# Shaping a nanobody against a HIT domain-containing protein

An asparagine, its amide able both to donate and to accept hydrogen bonds, sits near the end of the last helix of our target, a HIT domain-containing protein. Charged side chains surround it, and a short strand lies nearby.

Target sequence: MEYNKLKIKVFDNWDLFLHENQYPFLGRSYAWARREDARTALDMSRSERDELFEEVIPKWESAIKKLFSNDLSNICSLGNTTTHLHWHLIPRYNNPRSFFGIDFADPNPKGNYSPYPKKDLDESLLFDIRDRINELLS

Starting nanobody: QVQLQESGGGLVQPGGSLRLSCAASGTDISDYSVGWYRQAPGKERELVASISSRGRIIYAESVEGRFTISRDNVKNTLYLQMNSLKPEDTAMYYCRDFVYDSWGQGTQVTVSS

A model of the two together, with the target as the first chain:
């Protein structure tokens, strides 16, 4: 999968991407810092921090709520494998959601999102999710 | 960078038709959600129609049934067929790439007797 094809929207400081591993967290996304030398959350400029928490995340969360009625969002910056500054945006669900005939069931809604079973999804489904989120951000 | 150029605007009588074109360069426009917006004097820019990369289409209520959005992948061009035009359709029309927020310069549509 070409990761550029899962780009949802470009912001001033962040690129918002749909995560290719949508199962089981429908709408799972990440925000990728556009500044080339960005590394950790403590590394953020005021502009990056303000845009992320005042525009990018709130708009993304509003779109996910409207599309999929998530119950909570986990928002985290980890960086152990990929060191460039990015934020995981993980919708959490108390009960399953059906989308395109697939039941997305959060395996541990009252705990950590990991570990979880993985299922590869068709590109066409990923592109449809990306486009629906983008429409609500515009 | 996606670059967008609108054309096809003009003066038309009520009930008439126009076809707007938006020529894209710099990338394959069929990979993106794209759409048409319009801005009348003194009003905010509003969505007229959009088409996703997978072909999902959205129309503003005020134009549904009269306007048709389409895309020609060979020419890398977005179209807006406007039929049964009304004076309230008078506006500057813009095409927009929803991923990069690229806008064209606009093309004027004026519906007047």

That asparagine is target N134. Numbering runs sequentially along each chain, without an antibody scheme. All mutations are in the binder, within its loops CDR1, CDR2 and CDR3, and each mutant is built on the running best. Every structure and binding effect described here is computed by a model, not measured at the bench.

## The three binding loops

Problem: The starting design has no reliably placed complex, so its contacts are unknown. What follows from S to F at position 33 in CDR1 and R to K at position 96 in CDR3?

Solution: The mutant scores below the start. Its placement stays uncertain, leaving no contacts to explain why.

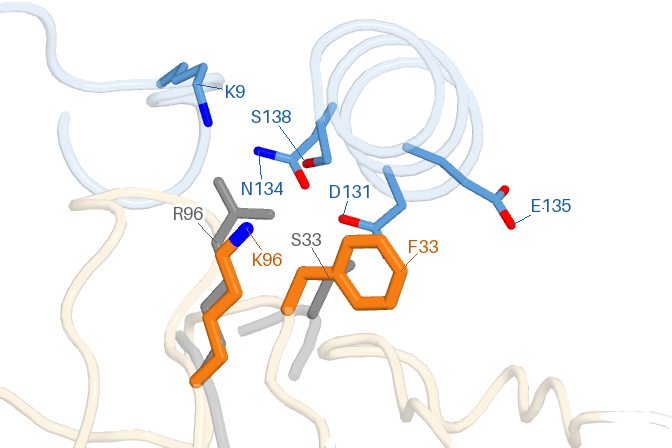
S to F at position 33 and R to K at position 96, with old side chains gray, new ones orange, and target residues, including K9, N134 and S138, blue. Here and below, any dashes link polar atoms that lie close in one sampled model; some don't hold up in repeat predictions, and the text doesn't count them.

Problem: What about S to P at position 33, restricting the backbone, with D to E at position 101, lengthening a CDR3 acid?

Solution: Predicted affinity falls, again without a dependable binding geometry.

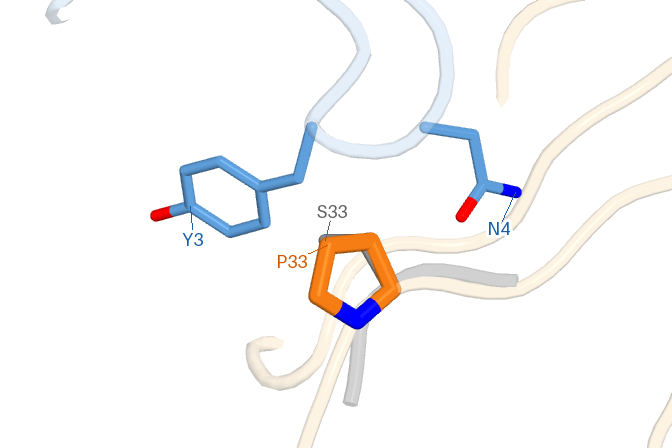
S to P at position 33 near target Y3 and N4, with the old binder laid onto the new pose.

Problem: R to Q at position 56 removes a CDR2 charge, and F to N at position 98 removes a CDR3 ring. How do two amides fare?

Solution: They score below the start, and the interface remains unresolved.

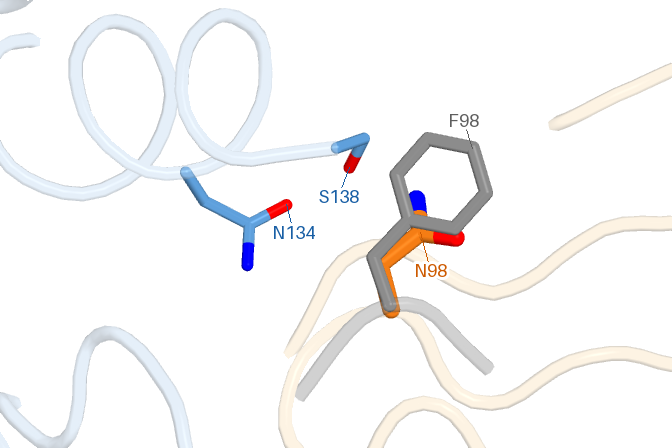
F to N at position 98 beside target N134 and S138.

Problem: What happens with S to V at position 33, adding a small branched hydrophobe, and F to K at position 98, adding a flexible cation?

Solution: Predicted affinity rises sharply, making this the running best. In the now well-defined complex, binder V33 rests against target D131, N134 and E135. Binder K98 hydrogen-bonds through its backbone to target K9 and N134, and through its side chain to the backbone of target N134, E135 and L137. Lysine probably suits the exposed carbonyls at the helix end, though the two mutations share the credit.

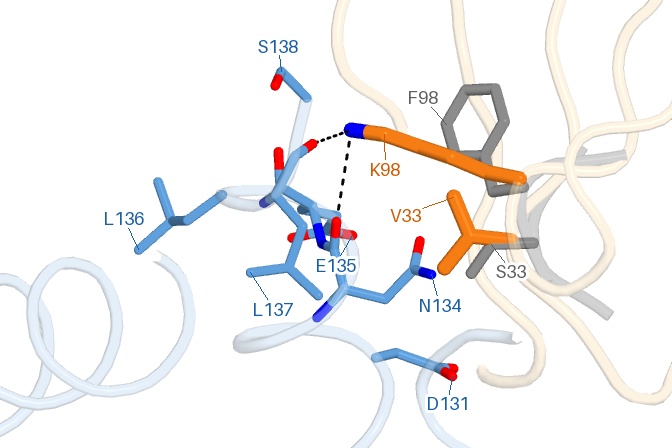
F to K at position 98 and S to V at position 33, with target D131 and N134 through S138.

## Along the helix and the strand

Problem: Binder V33 and K98 both meet the target helix. What comes of V to A at position 33 and K to R at position 98?

Solution: This pair scores below the running best. Binder A33 only grazes target N134, binder R98 lacks lysine's bonds to the target backbone, and binder R56 loses its salt bridge to target D128. Alanine may be too small to cover the helix.

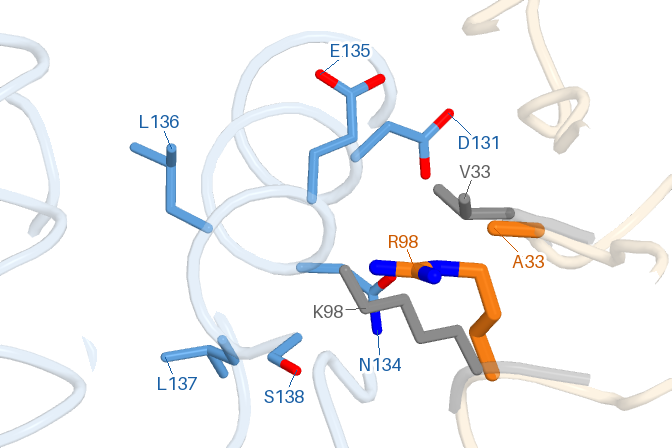
K to R at position 98 and V to A at position 33, near target D131, N134, E135 and L137.

Problem: Binder S52 lies against target D131, and binder Y100 against target K7 and V10. How does S to Y at position 52 with Y to M at position 100 compare?

Solution: Predicted affinity falls steeply, and the binder can no longer be placed reliably. Tyrosine may crowd the helix, or methionine may poorly replace a flat ring on the strand.

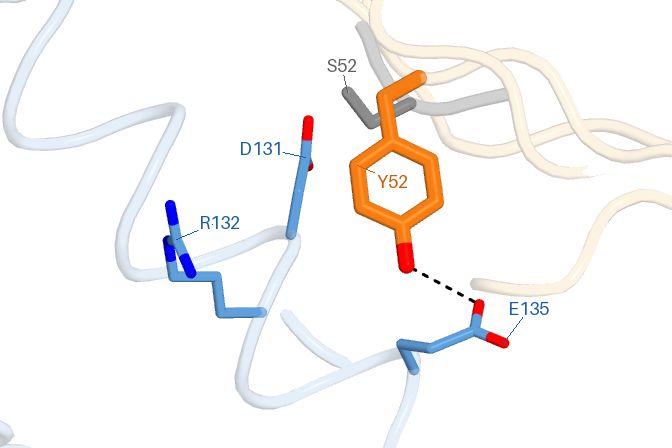
S to Y at position 52 beside target D131, R132 and E135.

Problem: Binder D31 forms a salt bridge with target K5 and bonds through its backbone to target R130. Binder V99 touches target K7 and I8 and pairs backbones with target V10. What do D to E at position 31 and V to T at position 99 do?

Solution: The mutant scores above the running best and replaces it. Binder E31 keeps the backbone bond but loses the salt bridge, while binder T99 retains the contacts with target K7 and V10. Binder Y32 gains a hydrogen bond to the backbone of target N4, so CDR1 may settle more favorably.

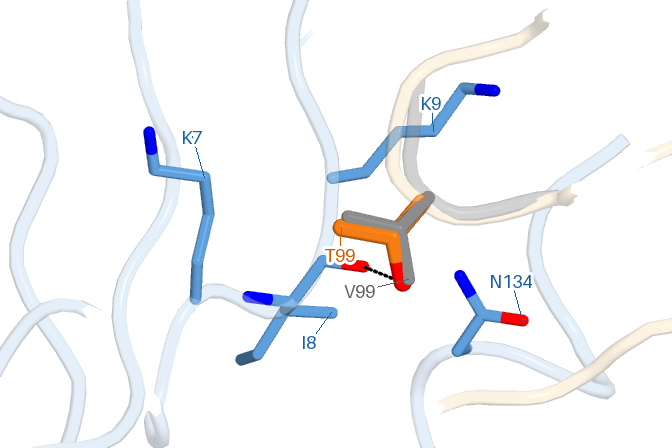
V to T at position 99 beside target K7, I8, K9 and N134.

Problem: Binder V33 covers target D131, N134 and E135, while binder T99 meets target K7 and V10. What is the effect of V to N at position 33 with T to V at position 99?

Solution: There is a large fall in predicted affinity. Binder N33 hydrogen-bonds to target D131 and N134 but leaves E135, and binder V99 keeps both strand contacts. Despite small gains elsewhere, binder E31 and Y32 lose their hold on target R130 and N4. The new polar bonds apparently fail to repay a disturbed CDR1.

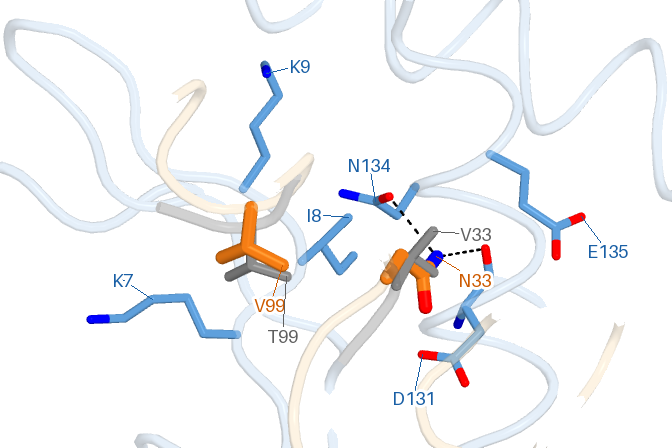
T to V at position 99 and V to N at position 33, with target K7 through K9, D131, N134 and E135.

## CDR1 and the rim of the site

Problem: Neither binder D28 nor I29 touches the target consistently. Where do D to K at position 28 and I to V at position 29 lead?

Solution: Predicted affinity rises, and both mutations join the running best. Neither new residue makes a lasting contact, although binder T99 now nestles against target I8. An indirect effect of loop shape or charge is possible, but the contacts do not settle it.

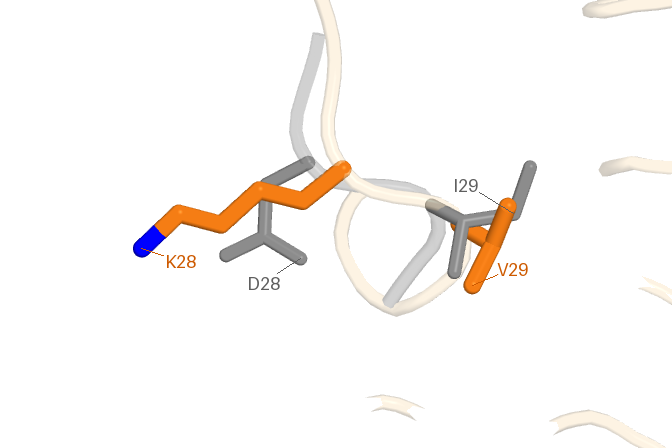
D to K at position 28 and I to V at position 29, with no target residue close enough to draw.

Problem: Binder E31 and Y32 both contact target R130, and the tyrosine also bonds to the backbone of target N4. How do E to D at position 31 and Y to T at position 32 fare?

Solution: They score far below the running best. Binder D31 merely brushes target R130, and binder T32 has no steady partner. Contacts from binder V33 to target E135 and binder T99 to target I8 also vanish. Since aspartate at 31 is tolerated in an earlier running best, the missing ring is the likelier cause.

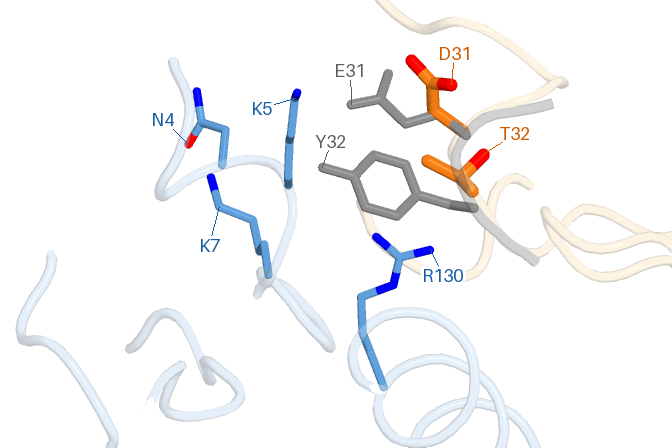
Y to T at position 32 and E to D at position 31, near target N4, K5, K7 and R130.

Problem: Binder Y32 leans on target R130, while binder T99 touches target K7 and bonds to the backbone of target I8 and V10. What results from Y to E at position 32 and T to E at position 99?

Solution: Predicted affinity falls a long way, and no trustworthy pose remains. Acids beside basic residues look attractive, but ring packing and a strand-favoring branched side chain probably matter more here.

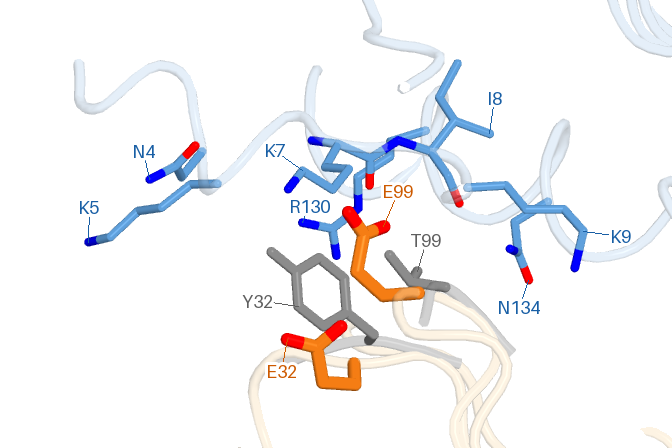
T to E at position 99 and Y to E at position 32, laid onto the earlier design's pose near target N4, K7, I8 and R130.

## The helix end and its acidic flank

Problem: Binder R96 bonds to the backbone of target S138 but sits near the like charge of target K9. Binder K98 engages the helix end. What about R to H at position 96 with K to R at position 98?

Solution: The mutant scores below the running best. Binder R98 keeps lysine's bonds this time and adds others, but binder H96 disengages, and binder D101 loses its salt bridge to target K9. Those losses plausibly outweigh the additions.

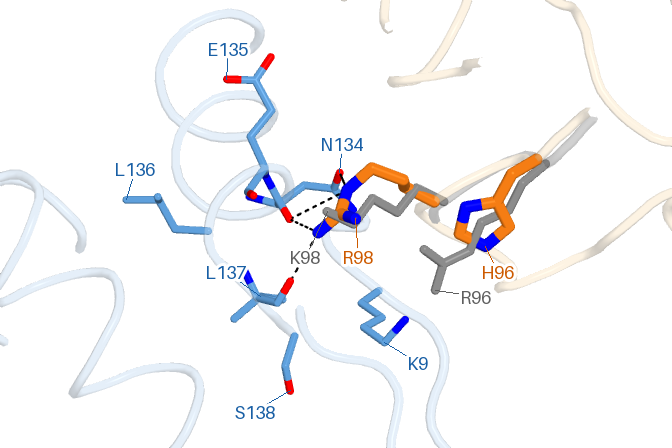
K to R at position 98 and R to H at position 96, with target K9 and N134 through S138.

Problem: Binder V33 and K98 both press against target N134. How does the design respond to V to H at position 33 and K to D at position 98?

Solution: Predicted affinity falls heavily, and the placement becomes uncertain. Aspartate would likely be repelled by the helix-end carbonyls, and histidine may not fit valine's space.

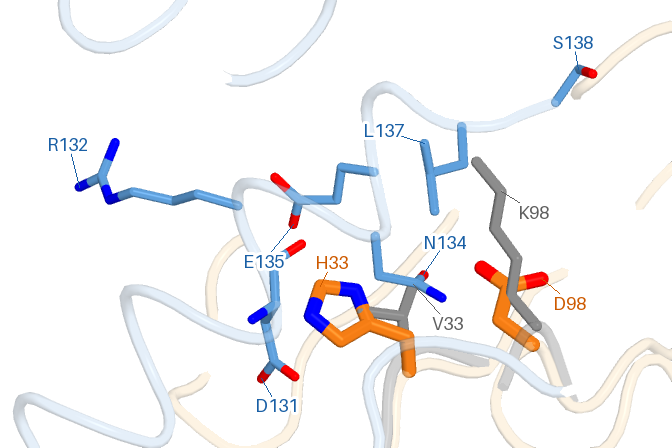
K to D at position 98 and V to H at position 33, laid onto the earlier design's pose near target D131, N134, E135 and L137.

Problem: Binder R54 lies along target S124 and D128, and binder K98 reaches the backbone of target N134, E135 and L137. What follows R to D at position 54 with K to T at position 98?

Solution: This combination scores far below the running best. Binder D54 faces the like charge of target D128, and binder T98 misses those backbone groups. Binder R96 and T99 lose contacts too. Repulsion and short reach probably both contribute.

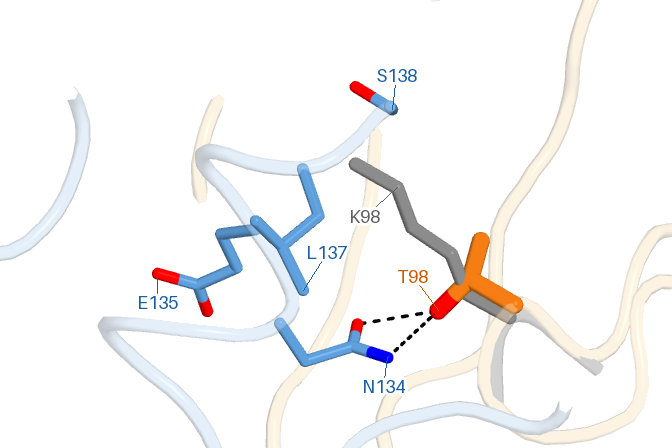
K to T at position 98 beside target N134, E135, L137 and S138.

Problem: Binder R56 forms salt bridges with target D128 and E135 while lying against positive target R132, and binder K98 caps the helix. What do R to W at position 56 and K to Q at position 98 bring?

Solution: Predicted affinity falls. Binder W56 still touches target R132 but cannot form salt bridges. Binder Q98 hydrogen-bonds to target N134, E135 and S138 without lysine's bonds to the target backbone. Binder S50 gains a bond to target E135, while binder R96 loses its own to target S138. Neutral contacts seem a poor substitute for charged ones here.

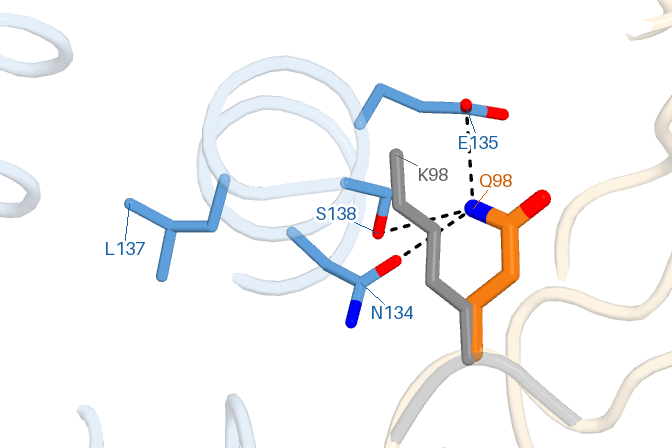
K to Q at position 98 beside target N134, E135, L137 and S138.

## The whole interface

The best design overall carries K28, V29, E31, V33, K98 and T99, and scores far above the start with a confidently modelled interface.

Final nanobody: QVQLQESGGGLVQPGGSLRLSCAASGTKVSEYVVGWYRQAPGKERELVASISSRGRIIYAESVEGRFTISRDNVKNTLYLQMNSLKPEDTAMYYCRDKTYDSWGQGTQVTVSS

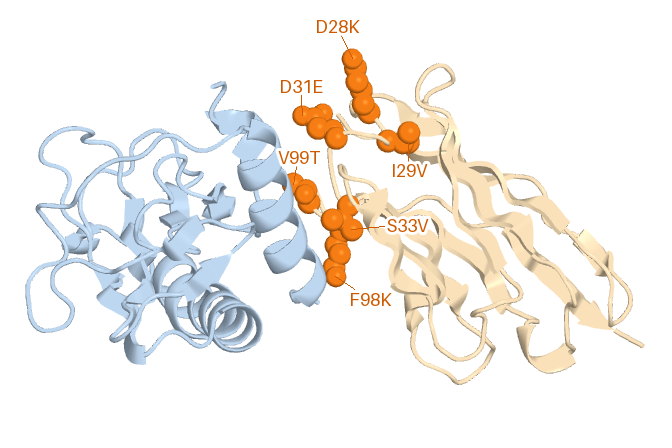
The final complex, with the target pale blue, the binder pale orange, and side chains that differ from the start as orange spheres.

Because mutations come in pairs, preferences at single positions are inferences. At the target helix, the predictions favor a compact hydrophobe at binder position 33 and a lysine at 98 that reaches the backbone around target N134. They also favor tyrosine at binder position 32 against target R130, small polar binder S52 and S53 beside target D131, and binder R54 and R56 toward the acidic flank.

Along the target strand, they favor binder T99 pairing backbones with target V10, the ring of binder Y100 over target K7 and V10, and binder D101 opposite target K9. Nearby, binder R96 holds target S138.

The predictions disfavor acids at binder positions 32, 54, 98 and 99, bulk at 33 or 52, and trading lysine at 98 for another residue, even one that offers more hydrogen bonds.